Student: How does a binder grip a site where greasy leucine, valine and tyrosine side chains lie among charged glutamates and lysines? The target is a bacterial HicB-like antitoxin domain, and the starting design is a 73-residue helical minibinder.

Target: MKKGLNKLSYTVVFAAAEEGGYTATVPALPGCISEGDTFEQAKKNIAEAIGLYLEVTKPKDRASGLADFVIAPVSVSA

Starting binder: SPPERIASIRERRDRAARRVLAEPDPDRAWEILKESFADLLDDAFDLGDVALAEELARVALRLYRSIKRRAAQ

Structure prediction before any mutation:
């Protein structure tokens, strides 16, 4: 096993903003959202938001904290 | 009625925010934040109102960051 503690992992969706920066959302955690001016800032900010979200929500209101999600492109004719 | 319940949740959110900001002890402010917003978020989820839950979570995050800034001074 790793020498550290086990960590929770959440899939985060980063959407680039037209004016720059990113909005980060967490599919397993309804309403968990944050932003950052760069990808690295958004990643740091959403990690903090997730930590708080887990402290202030009940397990019944979350999807599994370790659930995997698939994000994939689907082509359509336009 | 759902509109009245949403209004009540927002009033309770504002009261909770004032309590958190008024508490000088960061550890006690954090406990107030956790307890108050756990109830608020649970109520928003009971209504199925994810947009309200997002609104509440954004406020909680701002309050949490305020507590951390004060604790670091």
């Amino acid at each position: 096993m790793k020498k550290g503690l086990n960590k929770l992992s959440y899939t985060v969706v980063f959407a680039a903003a037209e004016e720059g920066g990113y909005t980060a959302t967490v599919p397993a955690l309804p309403g968990c959202i944050s932003e950052g001016d760069t990808f690295e800032q958004a990643k740091k900010n959403i990690a903090e938001a997730i930590g708080l979200y887990l402290e202030v929500t009940k397990p019944k209101d979350r999807a599994s904290g370790l659930a995997d999600f698939v994000i994939a492109p689907v082509s359509v004719s336009a | 009625s759902p509109p009245e319940r949403i209004a009540s949740i927002r009033e309770r959110r504002d009261r909770a925010a004032r309590r958190v900001l008024a508490e000088p002890d960061p550890d006690r402010a954090w406990e107030i934040l956790k307890e108050s917003f756990a109830d608020l978020l649970d109520d928003a989820f009971d209504l199925g109102d994810v947009a309200l839950a997002e609104e509440l979570a954004r406020v909680a995050l701002r309050l949490y960051r305020s507590i951390k800034r004060r604790a670091a001074q």

Tutor: It has to cover the nonpolar surface while accommodating those charges, here using its second and third helices. All structures and binding changes we discuss are computed, not measured. Each round mutates the binder and compares it with the reference, the best design so far.

Student: The first round makes D42Y and Y64N. On helix 2, binder Asp42 forms salt bridges with target Lys58 and Lys60, close to Asp61. On helix 3, Tyr64 lies against target Glu48 and Leu52. Is the pair predicted to be deleterious?

Tutor: Yes, severely, and no reliable bound structure emerges. Losing both the charge pairing and the aromatic cover over Leu52 may be too much.

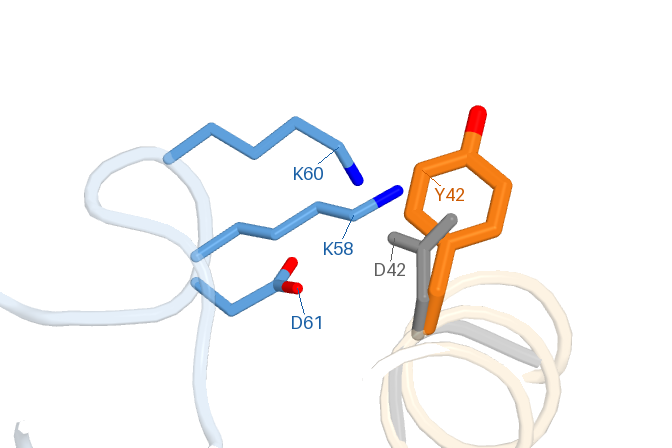
D42Y near target Lys58, Lys60 and Asp61, overlaid on the earlier pose, with the old side chain gray, the new one orange and target residues blue. Each close-up shows one of several predicted models, with close polar atoms joined by dashes; the discussion ignores those that don't recur across predictions.

Student: Next come L41V and L61K. Leu41 on helix 2 touches target Val56, and Leu61 on helix 3 touches target Ala49 and Leu52. Improvement or regression?

Tutor: A predicted regression, with the binder's placement uncertain. Valine shortens one hydrophobic contact, while lysine probably brings charge onto a nonpolar patch.

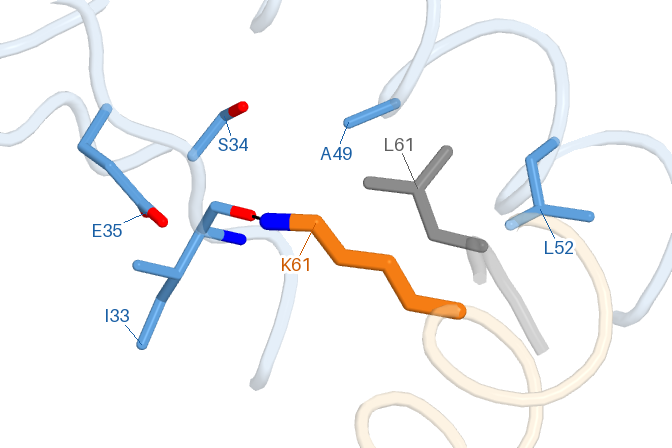
L61K with target Ile33, Ser34, Glu35, Ala49 and Leu52.

Student: Arg65 and Lys68 on helix 3 both pair with target Glu48. True or false: R65E with K68R strengthens binding.

Tutor: False; predicted binding weakens, and no pose is dependable. Position 68 stays positive, so I suspect repulsion between the new glutamate and Glu48.

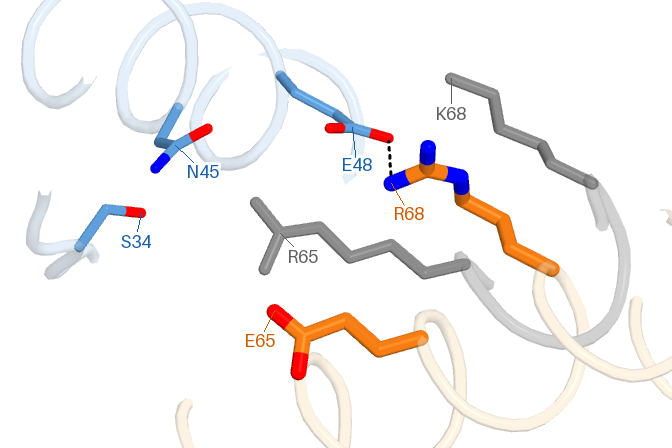
R65E and K68R with target Ser34, Asn45 and Glu48.

Student: Lys34 on helix 2 grazes target Glu55 and Val56, and Val50 on helix 3 meets target Pro30. Briefly: K34R plus V50M, and binding?

Tutor: No real effect is predicted. Arginine remains peripheral and methionine still meets Pro30, so the similar chemistry seems to do the same job.

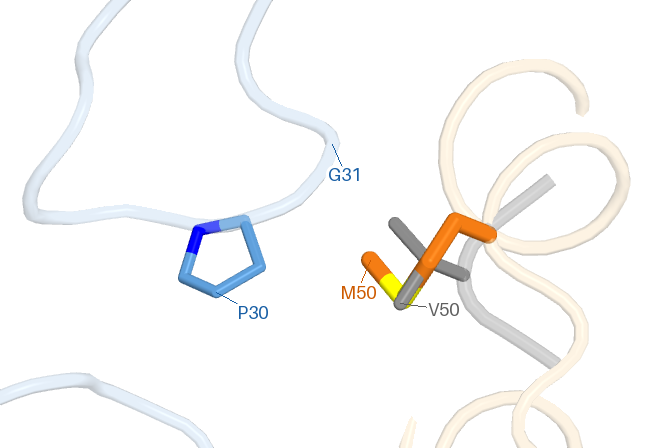
V50M with target Pro30 and Gly31.

Student: On helix 2, Phe37 brushes target Val56, and Phe45 rests against target Pro30 and Asp61. Are F37L and F45L deleterious?

Tutor: No, they are predicted to be neutral. Leu37 has no steady partner, but Leu45 keeps both, suggesting that position 45 can manage without a ring. Elsewhere, Arg65 gains a hydrogen bond to target Asn45, and Asp42 loses some contact with Lys58.

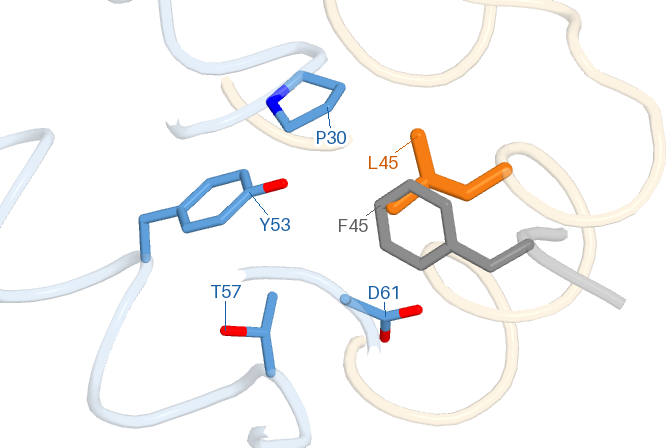
F45L with target Pro30, Tyr53, Thr57 and Asp61.

Student: Leu33 on helix 2 has no lasting target contact, while Glu54 on helix 3 sits against target Gly31 and Ile33. Do L33Y and E54K bring an improvement or a regression?

Tutor: A predicted regression, without a trustworthy pose. The old contacts don't explain it, though a bulkier residue at 33 might disturb the binder's own packing.

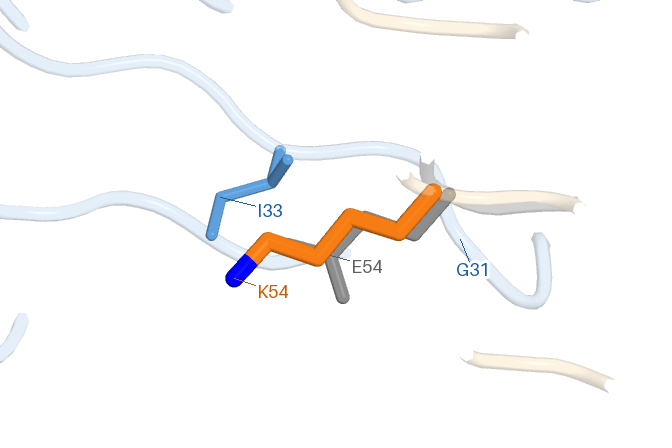
E54K near target Gly31 and Ile33, overlaid on the earlier pose.

Student: On helix 2, Trp30 lies against target Leu52 and Glu55, and Leu41 against Val56. True or false: W30Y with L41M strengthens binding.

Tutor: True, predicted binding improves, and this becomes the reference. Tyr30 only skims its partners, but Met41 reaches Tyr53, Val56 and Thr57, so its long, flexible chain plausibly fits better. Binder Lys34, Phe37 and Ala57 also settle against target Glu55, Val56 and Tyr53 respectively, while Arg58 loses its salt bridge to target Glu35.

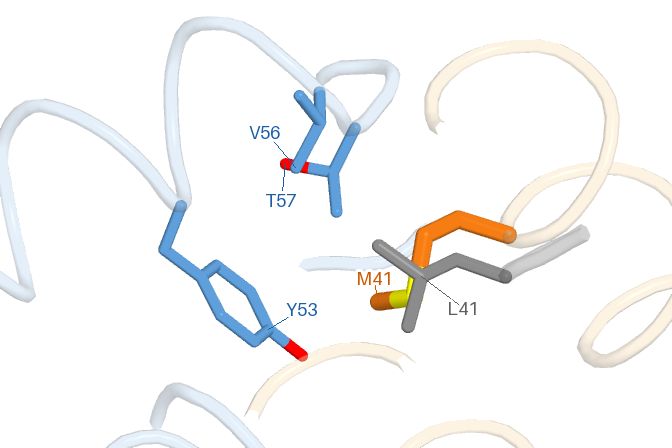
L41M with target Tyr53, Val56 and Thr57.

Student: Phe45 now touches target Asp61. Arg65 pairs with Glu48 and hydrogen-bonds to target Ser34 and the Asn45 backbone. What do F45E and R65T do to binding?

Tutor: They impair it greatly in the prediction, leaving no credible pose. Glutamate would put a negative charge beside Asp61, and threonine is uncharged and probably too short for arginine's partners.

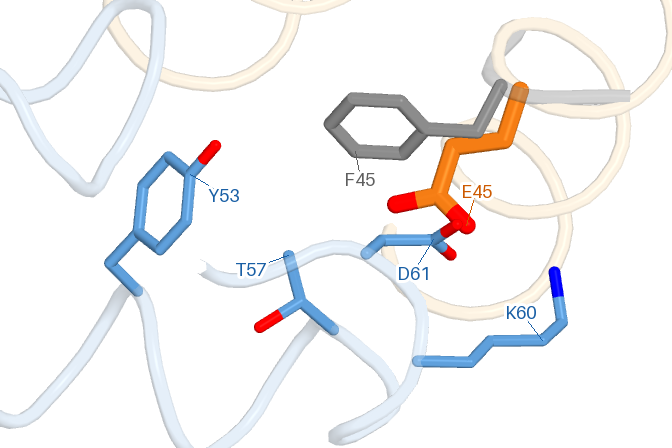
F45E near target Tyr53, Thr57, Lys60 and Asp61, overlaid on the earlier pose.

Student: F45N changes that same phenylalanine beside Asp61. It comes with R58A on helix 3, where the arginine lightly touches target Gly31 and Ile33. Deleterious?

Tutor: Yes, the predicted loss is large and the pose unresolved. Since leucine was tolerated at 45, losing hydrophobic bulk may matter, though R58A could contribute.

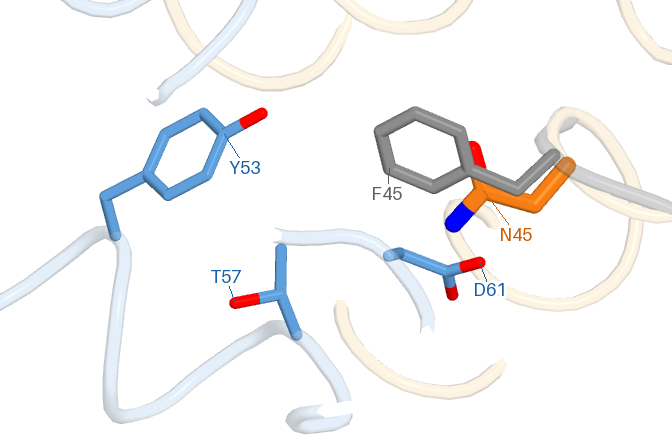
F45N near target Tyr53, Thr57 and Asp61, overlaid on the earlier pose.

Student: Leu33 now grazes target Leu52, and Tyr64 covers Glu48 and Leu52. Is L33R with Y64D an improvement or a regression?

Tutor: A large predicted regression, with no settled placement. Both put charge near Leu52, and aspartate probably also repels Glu48.

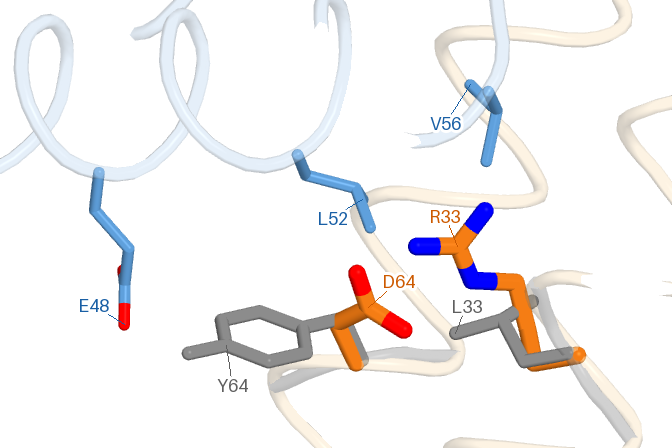
Y64D and L33R near target Glu48, Leu52 and Val56, overlaid on the earlier pose.

Student: Phe37 contacts target Val56, and Asp42 still bridges Lys58 and Lys60 near Asp61. True or false: F37Y with D42E strengthens binding.

Tutor: False; predicted binding gets weaker. Tyr37 keeps Val56, but Glu42 pairs only with Lys58. The longer acid may fit less well, or the added hydroxyl at 37 may be unwelcome.

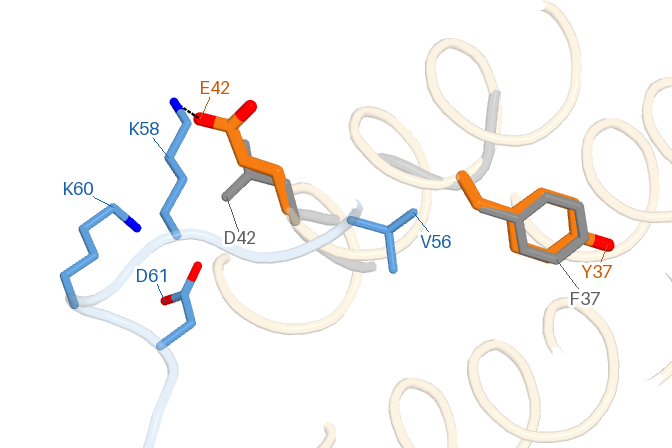
D42E and F37Y with target Val56, Lys58, Lys60 and Asp61.

Student: Leu33 brushes target Leu52, and Met41 spans Tyr53, Val56 and Thr57. How do L33F and M41L affect binding?

Tutor: They impair it sharply in the prediction, and no convincing pose remains. Leucine may give up methionine's reach, but the starting design held a pose with Leu41, so crowding by Phe33 is also suspect.

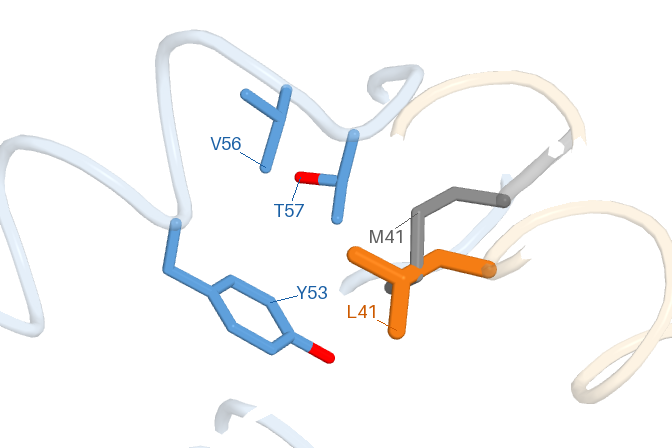
M41L with target Tyr53, Val56 and Thr57.

Student: D42R and R65E reverse two charges: Asp42 pairs with target Lys58 and Lys60, and Arg65 with Glu48, alongside its hydrogen bonds. Are they deleterious?

Tutor: Yes, according to the prediction. Arg42 sits near both lysines and Glu65 near Glu48, so attraction likely turns into repulsion at both places.

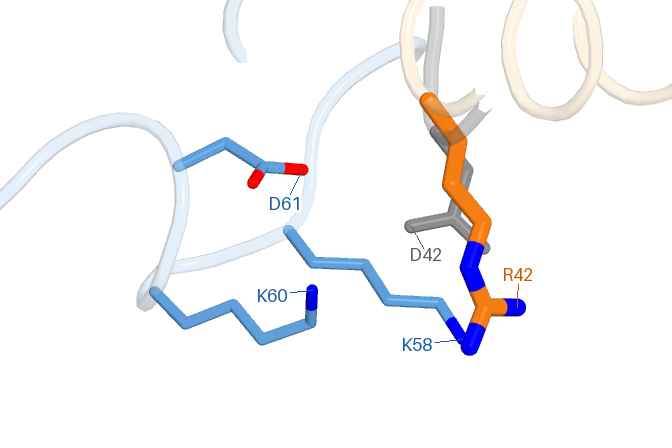
D42R with target Lys58, Lys60 and Asp61.

Student: Ala38 on helix 2 touches target Val56, and Asp42 has its two lysine partners, with Asp61 nearby. Improvement or regression for A38E with D42S?

Tutor: A predicted improvement, and the new reference. Glu38 lies against Val56 and Lys58, Ser42 keeps touching Lys58, and binder Ala57 gains target Gly31. The salt bridges from 42 are evidently dispensable here; removing an acid near Asp61 may compensate.

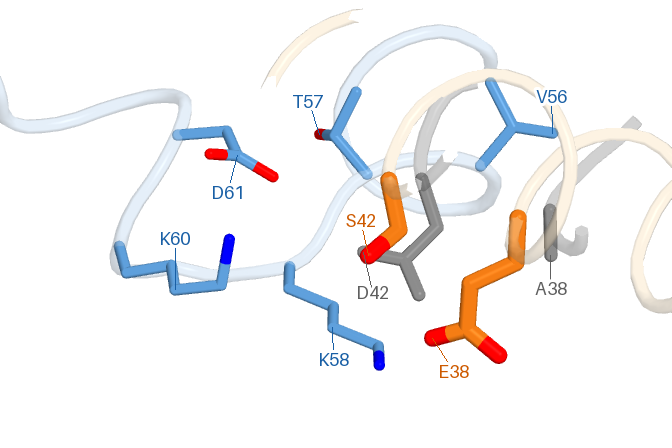
D42S and A38E with target Val56, Thr57, Lys58, Lys60 and Asp61.

Student: Glu38 has those contacts with Val56 and Lys58, and Ala57 on helix 3 meets target Gly31 and Tyr53. True or false: E38G with A57M strengthens binding.

Tutor: True, predicted binding improves, so both carry forward. Gly38 makes little contact, and Met57 leans on Tyr53. Binder Asp39 now pairs with Lys58, Ser42 trades Lys58 for a hydrogen bond to Asp61, and Phe45 regains Pro30, while Lys34 and Phe37 loosen. Less bulk at 38 and more at 57 may let the helices reseat.

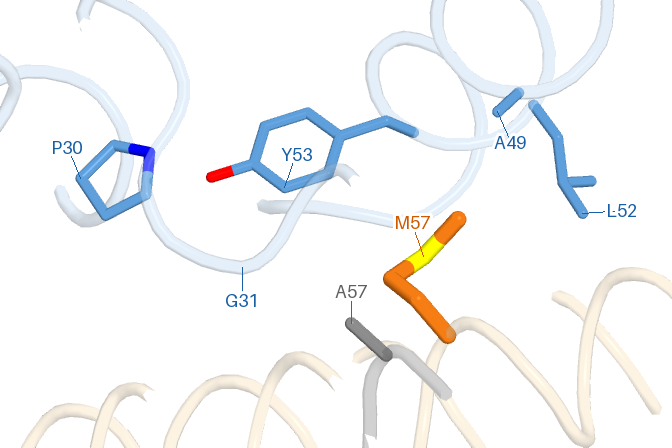
A57M with target Pro30, Gly31, Ala49, Leu52 and Tyr53.

Student: Met41 touches target Tyr53 and Thr57, and Met57 shares Tyr53. Briefly: M41H plus M57F?

Tutor: Little predicted effect, so the methionines stay. His41 keeps both partners and hydrogen-bonds to Tyr53 and the Asp61 backbone, while Phe57 reaches Cys32, Ala49, Leu52 and Tyr53. Phe45 exchanges Pro30 for target Arg62. The cost of burying a polar ring may offset the added contacts.

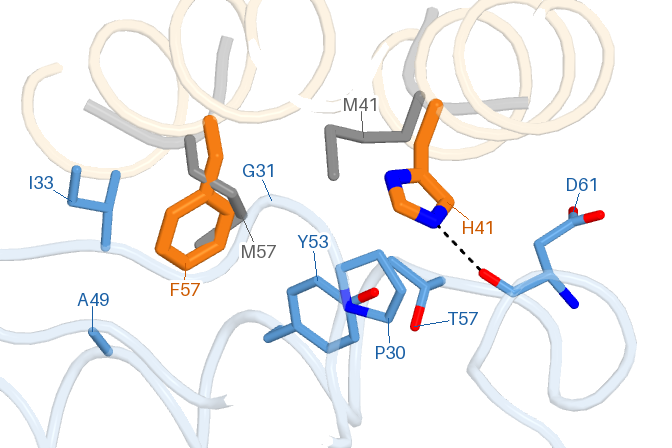
M57F and M41H with target Pro30, Gly31, Ile33, Ala49, Tyr53, Thr57 and Asp61.

Student: Phe45 rests on target Pro30 and Asp61, and Glu54 on Gly31 and Ile33. Are F45Y and E54Q deleterious?

Tutor: No, they are computed to be neutral, and the reference stands. Both keep their partners, and Tyr45 adds hydrogen bonds to Tyr53 and the Pro30 backbone, which may only replace bonds to water. Position 54 apparently needs no negative charge.

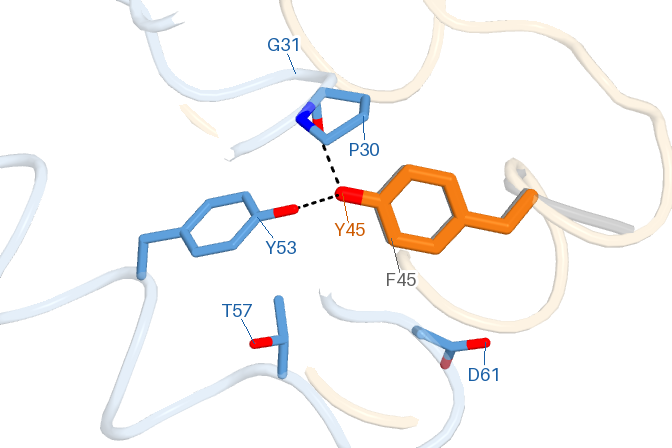
F45Y with target Pro30, Gly31, Tyr53, Thr57 and Asp61.

Student: Ser42 hydrogen-bonds to target Asp61, and Arg65 pairs with Glu48. Is S42N with R65N an improvement or a regression?

Tutor: A predicted regression. Asn42 bonds to Lys60 instead, Asn65 hardly reaches Glu48, and Asp39 loses Lys58. The missing salt bridges probably outweigh some new packing by Lys34 and Phe45.

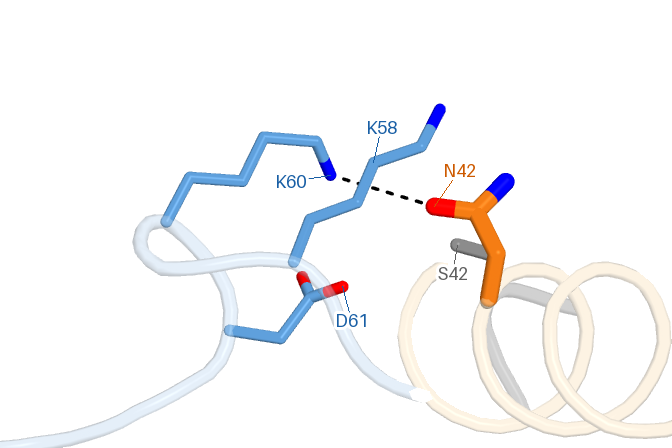
S42N with target Lys58, Lys60 and Asp61.

Student: Met41 contacts target Tyr53 and Thr57, and Leu61 covers Glu48, Ala49 and Leu52. True or false: M41K with L61S strengthens binding.

Tutor: False; predicted binding weakens. Lys41 keeps both partners and hydrogen-bonds to Thr57, but Ser61 only skims Ala49 and Leu52. Lost hydrophobic cover or a partly buried lysine could be responsible, despite new salt bridges from binder Glu35 and Asp46 to target Lys58 and Lys60.

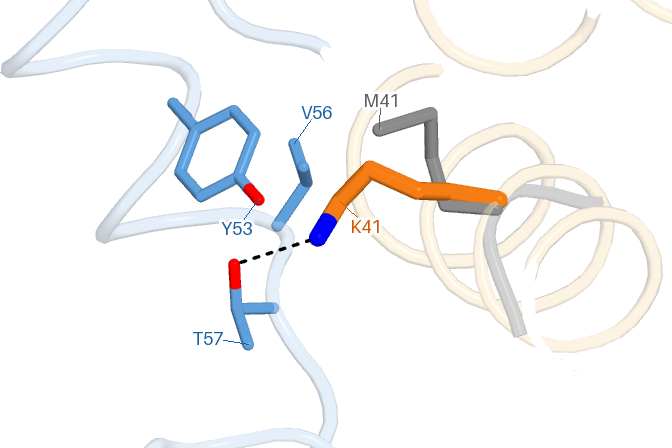
M41K with target Tyr53, Val56 and Thr57.

Student: Which design is best overall?

Tutor: The one carrying W30Y, A38G, L41M, D42S and A57M. It is predicted to bind far better than the start, with a confidently modelled interface.

Final binder: SPPERIASIRERRDRAARRVLAEPDPDRAYEILKESFGDLMSDAFDLGDVALAEELMRVALRLYRSIKRRAAQ

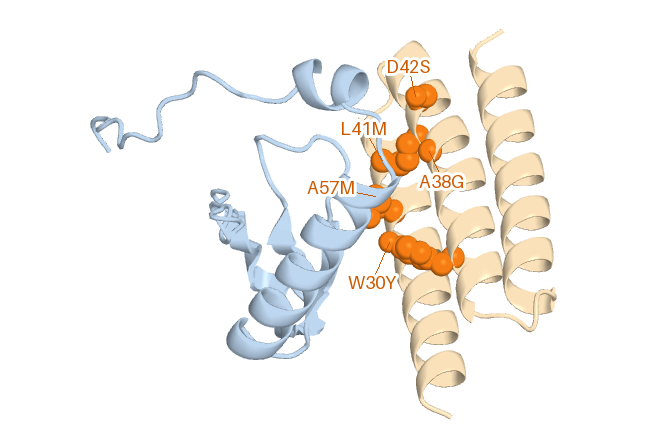
The final complex, with the target pale blue, the binder pale orange and side chains differing from the start as orange spheres.

Student: So what does this target want from a binder?

Tutor: Mutations came in pairs, so individual preferences are inferences. The predictions favor a hydrophobic center: methionines at binder positions 41 and 57 around target Tyr53, with Leu61 and Tyr64 covering target Leu52. Histidine at 41 with phenylalanine at 57 does about as well. Position 45, beside target Pro30 and Asp61, suits phenylalanine, leucine or tyrosine.

At the edges, they favor positive Arg65 and Lys68 facing target Glu48, Arg58 facing target Glu35, and Asp39 facing target Lys58. A small serine at 42 suits the mixed charges around target Asp61, and glutamate or glutamine at 54 suits target Gly31 and Ile33.

They argue against small polar or charged residues at 45, 61 and 64, against replacing Arg65 with an acid or a short side chain, and against enlarging Leu33 or Ser42. Extra hydrogen bonds alone bring no predicted gain, so covering the nonpolar surface and matching the surrounding charges come first.